Designing an antibody against a HIT domain-containing protein

A surface made mostly of loops poses an awkward chemical problem. Small side chains give a binder little to enclose, while exposed peptide groups and charged residues are already well served by water, which a binder must displace. The site considered here, on a HIT domain-containing protein from Pseudomonadota, was largely of this kind.

The target sequence was: MAWACAVCGFSLGKPIASLEASELCFVSDRRFPGRCVLTLREHATELFEASVTARQAFTEDMSRAARAIKLAVGAFKMNYEILGNADPHVHCHLIPRQLDEPNPRVPAWLHPQPQADLDEASARRIKDRIRELLDTGDKG

The starting binder, an antibody Fv, was: VH: QVQLQQSGPELVRPGASVKISCKASGYNVKKSAINWVKQRPGQGLEWIGWILLNSGYTKYNEKFKGKATLTVDKSSSTAFMQLSSLTSEDSAVYFCATWTDTDEEYWGQGTTVTVSS VL: DIVMTQAAFSNPVTLGTSASISCRSSKSLDNENGNIVIYWYLQRPGQSPQLLIYRDSNRASGVPDRFSGSGSGTDFALRISRVEAEDVGVYYCGQISNGVRTFGTGTKLELK

Here is the predicted structure of the unmutated complex.
């Protein structure tokens, strides 16, 4: 189901799942297959302005989503980027990093190539795998 | 109770600027956005942009960049819209509207701007 | 940019019967086109718009259950069962995506 912030209308990416406090969405990015964005449902422009309950749940959602993404694509490391200079609504980019990418030990924003879409079949396969891994890990 | 109170009607000359206001009360204004909407006589609704009362962050319809400027006075929970270089096409009723954090919307009463020589 | 299109007038209806207001988007609103959310509004003569339906099919607070929203892809409808005199006005669909709001062109509901 599509979601956008009731206050500012913010949304980013294509839906994967609704978590405890967050919406998990897929961002097609050939540089980092499996890249997602996790958006806090409560409207806040800084983490410290979110309610304690929402902030805590956001962190747990982040951990659950990152684990599912890492397993789905076999990443050696997950990057977590909470910036917001252009879109202030609290969201976290979840970026899986691979040892065989061009510069695996530098920040994701230093990637030598521009963002380009991942092929449709790969994107669908990865999204489906992430959903599956979230379902099996949600028993906890 | 939630209220959006808009400033009164404006009669202005072509080429001038006008600034209208929208005062918000009765809910958590620190987590609210004020949207501005244009409606010309006998025509539909056009979204102009929004501003966050707490921070002053804005987003604009590209069509209205350069025409409309949104600002906020945080201490009075009042949003402002300035329209510049007015022409007869700017004659309209301008509404402000806000969502609450419960997905409810509230609309101001509208401010009529008439651009006439 | 997403364009939302409505016919300018509905078929005239008799009080107590049902009406349907149609809305078409220029892009499909399913998952493969991102997060696009549909709203419905009523504007009665001389009044500000009133939210009727939010997030596709949810009725806003205080809106009677005779109003319902439906649709998928590019085709959406607001259904009004048992039309009452107070339902006369202009109906707008609207969408929100990535913080950008777009209204439909508006459909006037007329009584016979």
């Amino acid at each position: 189901m599509a979601w956008a912030c009731a206050v500012c209308g913010f949304s980013l990416g294509k839906p994967i799942a609704s978590l405890e406090a967050s919406e998990l969405c897929f961002v097609s990015d050939r540089r980092f297959p499996g890249r997602c964005v996790l958006t806090l449902r409560e409207h806040a422009t800084e983490l410290f302005e979110a309610s304690v309950t929402a902030r805590q749940a956001f962190t747990e959602d982040m951990s659950r989503a990152a684990r599912a993404i890492k397993l789905a694509v076999g990443a050696f490391k997950m990057n977590y980027e909470i910036l917001g200079n252009a879109d202030p609504h609290v969201h976290c980019h979840l970026i899986p990093r691979q040892l065989d990418e061009p510069n695996p030990r530098v920040p994701a924003w230093l990637h030598p190539q521009p963002q380009a879409d991942l092929d449709e079949a790969s994107a669908r396969r990865i999204k489906d795998r992430i959903r599956e891994l979230l379902d099996t890990g949600d028993k906890g | 109770q939630v209220q959006l109170q808009q400033s009164g009607p404006e009669l202005v000359r072509p080429g001038a600027s006008v600034k209208i206001s929208c005062k918000a009360s009765g809910y958590n204004v620190k987590k609210s956005a004020i949207n501005w909407v244009k409606q010309r006589p006998g025509q539909g609704l056009e979204w102009i942009g929004w501003i966050l009362l707490n921070s002053g962050y804005t987003k604009y319809n590209e069509k209205f960049k350069g025409k409309a400027t949104l600002t906020v006075d945080k201490s009075s929970s009042t949003a402002f819209m300035q329209l510049s270089s007015l022409t007869s096409e700017d004659s309209a009723v301008y509404f402000c509207a806000t969502w609450t954090d419960t997905d409810e919307e509230y609309w101001g009463q509208g401010t009529t701007v008439t651009v006439s020589s | 940019d997403i364009v939302m299109t409505q016919a300018a007038f509905s078929n005239p209806v008799t009080l107590g019967t049902s009406a349907s207001i149609s809305c078409r988007s220029s892009k499909s609103l399913d998952n493969e086109n991102g997060n696009i959310v549909i709203y419905w509004y009523l504007q009665r003569p001389g009044q500000s718009p009133q939210l009727l339906i939010y997030r596709d099919s949810n009725r806003a607070s205080g809106v009677p259950d005779r109003f319902s929203g439906s649709g998928s892809g590019t085709d959406f409808a607001l259904r009004i069962s048992r039309v009452e005199a107070e339902d006369v006005g202009v109906y707008y669909c609207g969408q929100i995506s990535n913080g950008v709001r777009t209204f439909g062109t508006g459909t006037k509901l007329e009584l016979k």

HC and LC denote the binder's heavy and light chains, each numbered sequentially and not by an antibody scheme. All structures were computed, as was every verdict on whether a change helped, harmed or preserved binding; nothing was measured. Each design was made from the best one so far, called the reference, and compared with it. The first reference was the starting antibody, which could not be placed reliably on the target.

The first design combined HC K31Y in CDR-H1 with LC N35Y in CDR-L1, and it was inferior by the score. Aromatic rings replaced a positive charge and a small amide. Neither antibody had a dependable placement, so contacts could not explain the result, and both changes were dropped.

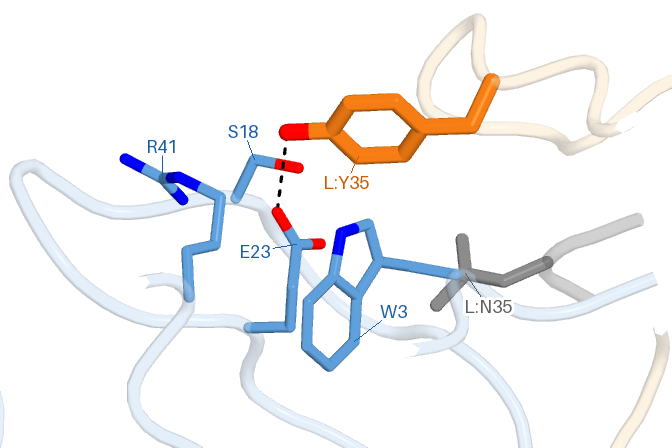
LC N35Y near target W3, S18, E23 and R41, with the old binder laid onto the new pose; close-ups show the old side chain in gray, the new in orange and target residues in blue. In every panel, a dashed line is a polar contact in that particular model; the text counts only contacts that most of the models share.

LC V37I, in CDR-L1, left predicted affinity about the same. Isoleucine added one carbon to an already branched, nonpolar side chain, and the binding geometry remained uncertain. Valine was retained.

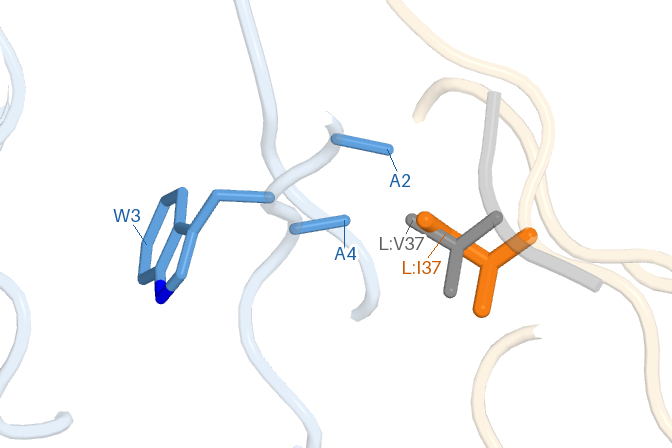
LC V37I with target A2, W3 and A4.

LC S97N, in CDR-L3, was level with the reference by the score. Exchanging a hydroxyl for an amide kept the position polar and still produced no trustworthy model of the complex. The starting antibody remained the reference.

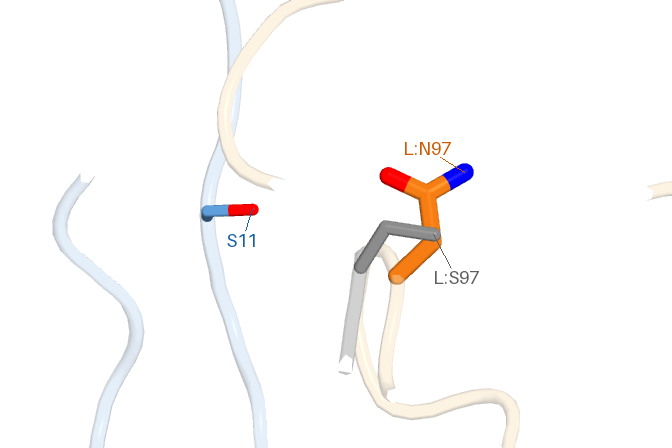
LC S97N beside target S11.

LC G34I and LC N35S, made together in CDR-L1, were predicted to strengthen binding. The antibody could now be placed on the target, with LC I34 grazing target K14 and LC S35 lying lightly against target A2, W3, S11, G13 and K14. Such faint contacts suggested an effect on loop shape, since replacing glycine restricts a backbone and serine needs less room than asparagine. Neither change could be credited alone, and both entered the reference.

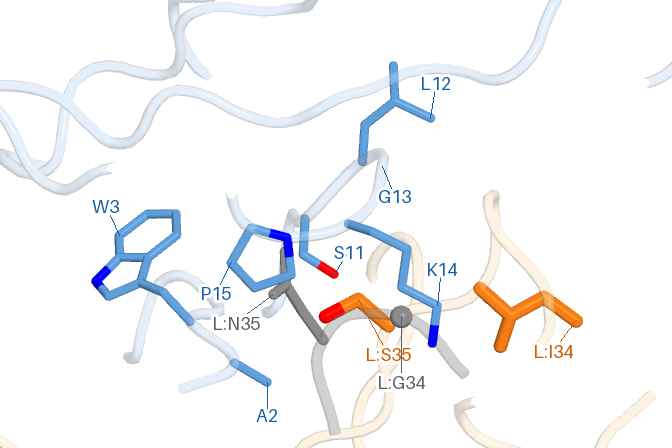
LC G34I and LC N35S among target A2, W3, S11, L12, G13, K14 and P15.

With LC L29Q, also in CDR-L1, predicted affinity hardly moved. Both residues hydrogen-bonded to target K14 through their own backbone, an interaction that needs no particular side chain. LC V37 lost its packing against target W3 and A4 at no evident net cost. The change was not kept.

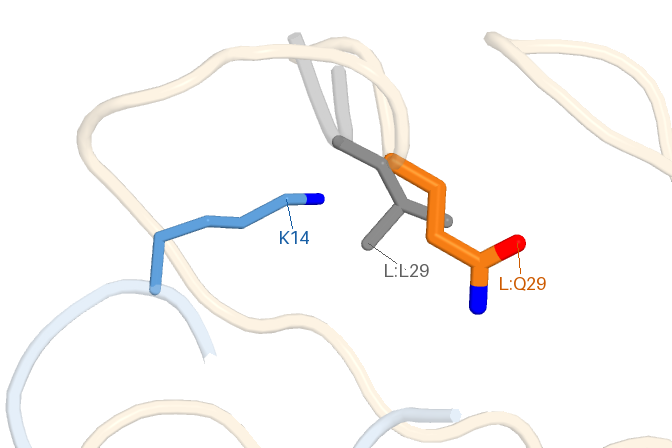
LC L29Q with target K14.

HC D101Q, in CDR-H3, raised predicted affinity and was carried forward. Aspartate had only brushed target A6 and V7, and glutamine only brushed A6, so no new contact accounted for the gain. One plausible reason was that a neutral amide is cheaper than a carboxylate to strip of water beside nonpolar residues.

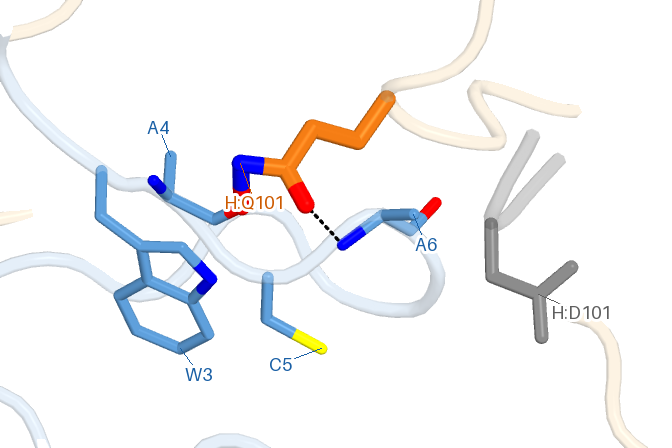
HC D101Q near target W3, A4, C5 and A6, with the old binder laid onto the new pose.

HC W99T, in the same loop, was superior by the score. For all its bulk, tryptophan had made only glancing contact with target A6 and V7. Threonine packed against V7 and hydrogen-bonded to its backbone, while HC K31 gained a hydrogen bond to the backbone of target H43. Threonine's methyl and hydroxyl groups probably suited a spot where a nonpolar side chain adjoined an available peptide group. This design became the reference.

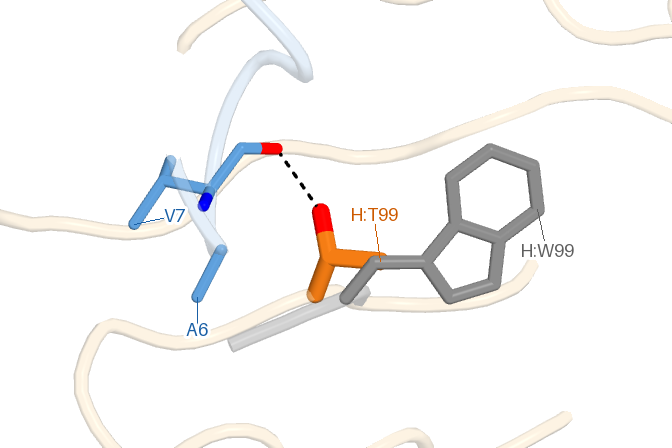
HC W99T with target A6 and V7, the old binder superimposed on the new pose.

Predicted affinity rose with LC L29T, which was also adopted. The residue's backbone bond to target K14 persisted, and the differences appeared elsewhere. LC S35 and LC R55 gained hydrogen bonds to the backbones of target W3 and A4, respectively, and the backbone of LC N98 bonded to target S11. Unlike leucine or glutamine, threonine branches close to the main chain, which may have settled CDR-L1 and the neighbouring loops against the target.

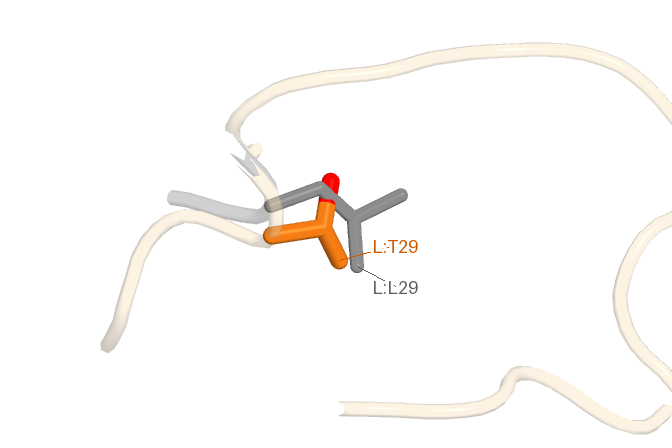
LC L29T, with no target residue near enough to be drawn.

LC S35P was predicted to weaken binding. Proline rested against target S11, L12 and G13 but had no hydroxyl to keep serine's bond to the W3 backbone. LC N33 gained hydrogen bonds to the backbones of target G13 and S28. However, the LC N31 backbone bond to target K14, the LC E32 salt bridge to target K127 and the packing of LC V37 against target W3 all disappeared. The loop had apparently shifted to a poorer arrangement, and serine stayed.

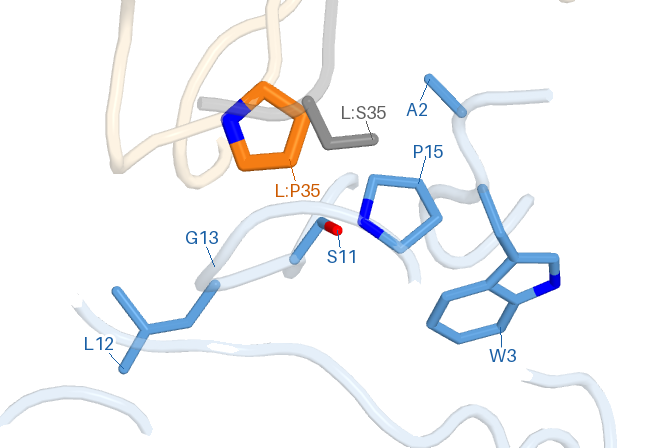
LC S35P among target A2, W3, S11, L12, G13 and P15.

A design carrying HC N54L, LC T29H and LC I34V was inferior by the score. In CDR-H2, HC L54 lost asparagine's marginal contact with target E49. LC H29 lost the backbone bond to target K14, and LC V34 skimmed K14 but no longer G13. Although LC N33 gained a backbone bond to target G13, the bonds from LC N31 to target K14 and LC S35 to target W3 were lost. LC E32 also left target K127 and lay against target D117, trading a salt bridge for likely repulsion. No single change could be blamed, and none was kept.

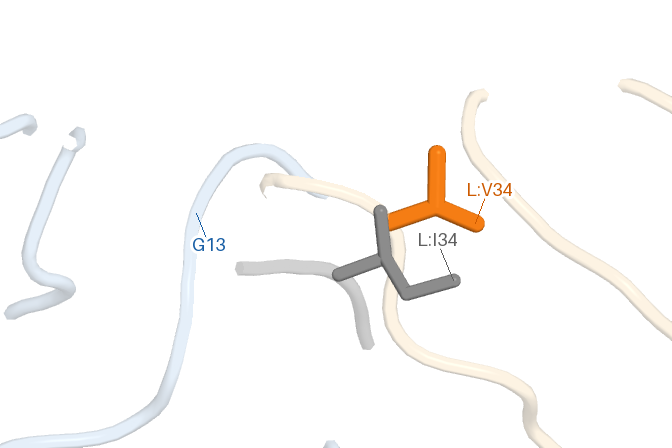
LC I34V beside target G13.

HC T100L, in CDR-H3, made no appreciable difference to predicted binding. Leucine, like threonine, only just reached target A6 and V7, so its larger nonpolar surface seemed to find little to cover. LC S35 gained packing against target P15, but the reference stood.

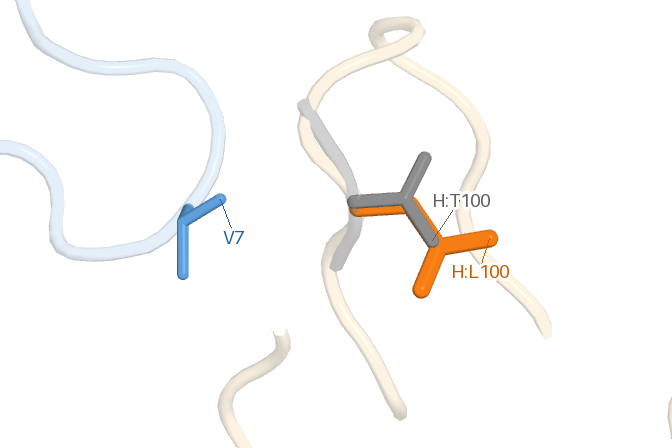
HC T100L beside target V7.

LC R55K, in CDR-L2, roughly matched the reference by the score. Lysine preserved arginine's hydrogen bond to the backbone of target A4, suggesting that either long, positively charged donor could serve there. Arginine was retained.

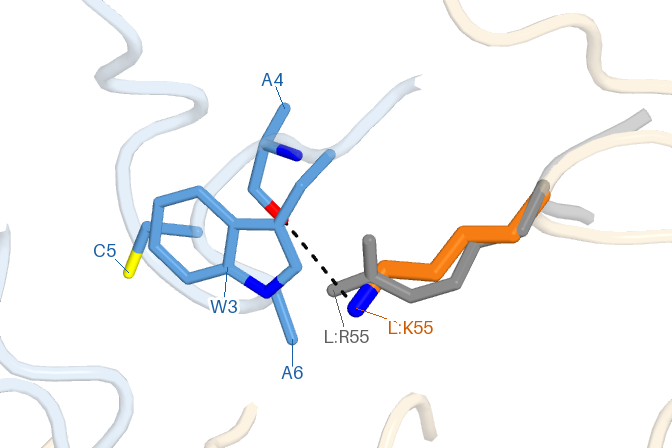
LC R55K with target W3, A4, C5 and A6.

When HC L52R, LC R55E and LC R101V were combined, predicted affinity fell sharply, and the complex could no longer be modelled with confidence. In the reference, HC L52 had packed against target H43, LC R55 had bonded to the target A4 backbone, and LC R101 in CDR-L3 had made no persistent target contact. Glutamate cannot donate a side-chain hydrogen bond as arginine and lysine can, and arginine may have fitted poorly in leucine's place. These remained untested explanations, because the changes came together. All were discarded.

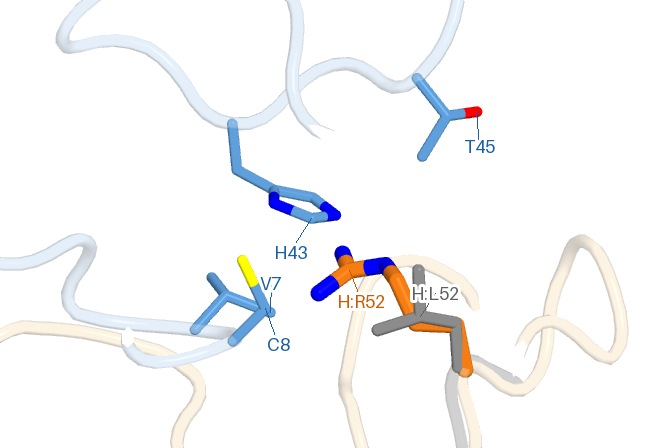
HC L52R near target V7, C8, H43 and T45, with the variant laid onto the earlier design's pose.

Predicted affinity held about steady with LC N31D in CDR-L1. The hydrogen bond to target K14 came from the binder's backbone and survived, while the new carboxylate formed no salt bridge. LC S35 picked up packing against target P15, and the reference was unchanged.

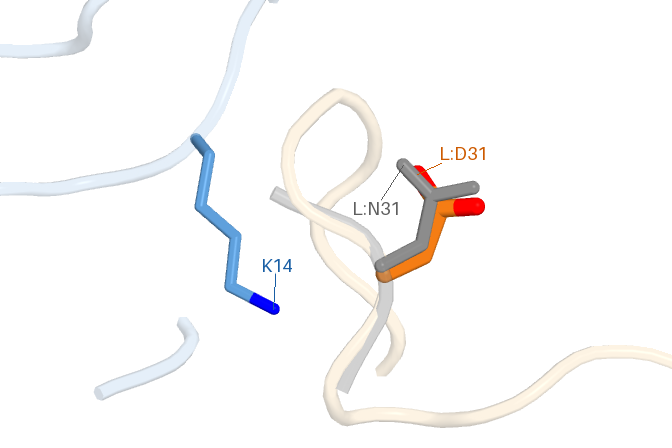
LC N31D with target K14.

LC S35G lowered predicted affinity and was set aside. Glycine lost the bond to the target W3 backbone and merely grazed G13 and K14. New contacts joined HC T99 to target A6, LC E32 to target R124 and LC N33 to target S28. Meanwhile HC K31 lost its salt bridge to target E42 and its bond to H43, and HC Y57 came away from target T45. Since rigid proline and flexible glycine both fared worse, serine's hydroxyl probably helped hold the interface in register.

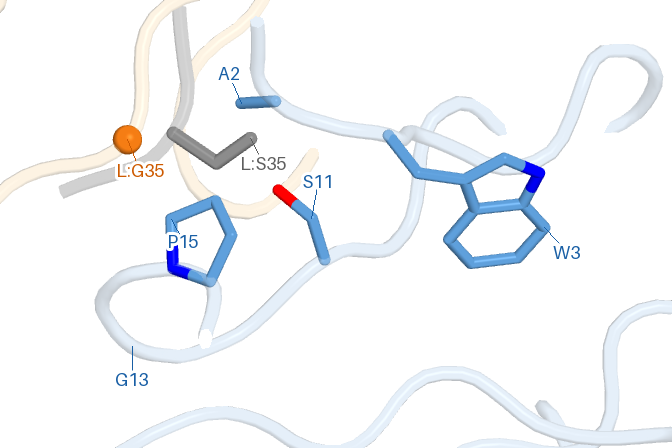
LC S35G among target A2, W3, S11, G13 and P15.

HC Y57W, HC T100L and LC I96V together were predicted to strengthen binding, and all were kept. In CDR-H2, tryptophan preserved tyrosine's packing against target T45 and P88 and extended it to N85. LC V96 in CDR-L3 lay against target G9 as isoleucine had, HC L100 still only brushed target A6 and V7, and HC Q101 gained packing against V7. The broader ring was a plausible contributor, particularly as HC T100L alone had been neutral, but its effect was not isolated.

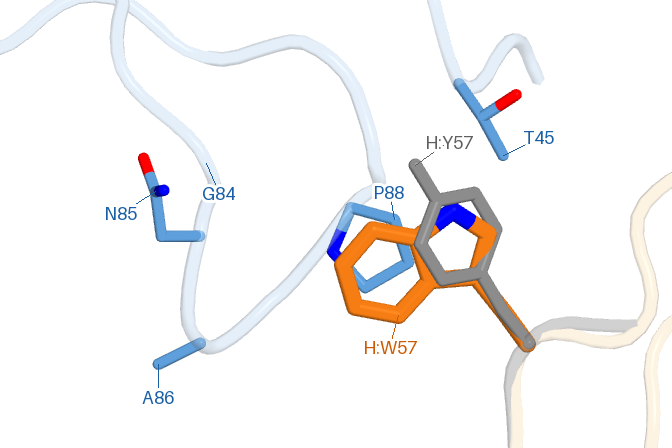
HC Y57W with target T45, G84, N85, A86 and P88.

This last design was the best overall, far superior to the start by the score and with a confidently modelled interface. It carried HC Y57W, W99T, T100L and D101Q, together with LC L29T, G34I, N35S and I96V.

Its sequence was: VH: QVQLQQSGPELVRPGASVKISCKASGYNVKKSAINWVKQRPGQGLEWIGWILLNSGWTKYNEKFKGKATLTVDKSSSTAFMQLSSLTSEDSAVYFCATTLQTDEEYWGQGTTVTVSS VL: DIVMTQAAFSNPVTLGTSASISCRSSKSTDNENISIVIYWYLQRPGQSPQLLIYRDSNRASGVPDRFSGSGSGTDFALRISRVEAEDVGVYYCGQVSNGVRTFGTGTKLELK

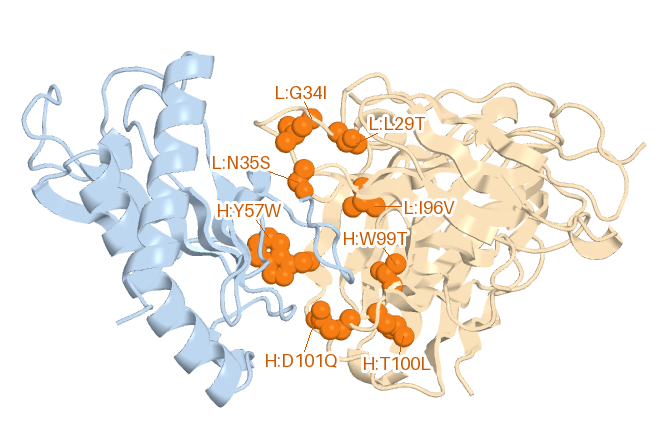
The whole final complex, with the target in pale blue, the binder in pale orange and side chains that differ from the start as orange spheres.

Taken together, the predictions favored a binder that met the target's exposed loop backbone with well-placed hydrogen bonds. That meant small hydroxyl-bearing residues at HC 99 (threonine, for target V7) and LC 35 (serine, for target W3), and arginine or lysine at LC 55 for target A4. At HC 101 they favored neutral glutamine over aspartate, and in the final model it packed against target V7, E42 and H43 and bonded to the H43 backbone. Threonine was preferred at LC 29, perhaps for loop shape. The binder's own backbone also took part, with LC T29, N31 and I34 bonding to target K14, LC N98 to target S11 and LC G99 to target G9.

Around these bonds, the favored model placed aromatic HC W57 over target T45, N85 and P88, and HC W50 against target C8. Smaller nonpolar residues filled in, with HC A33 at target V7, HC L52 at H43, LC V37 at A2 and W3, and LC V96 at G9. Salt bridges joined HC K31 to target E42, HC K59 to target D87, and LC E32 to target R124 and K127, although none of these was tested alone. The predictions argued against tryptophan at HC 99 and proline or glycine at LC 35. With less certainty about the individual causes, they also disfavored combinations that drew CDR-L1 from its partners, or that reversed the charge at LC 55 while placing a charge at HC 52.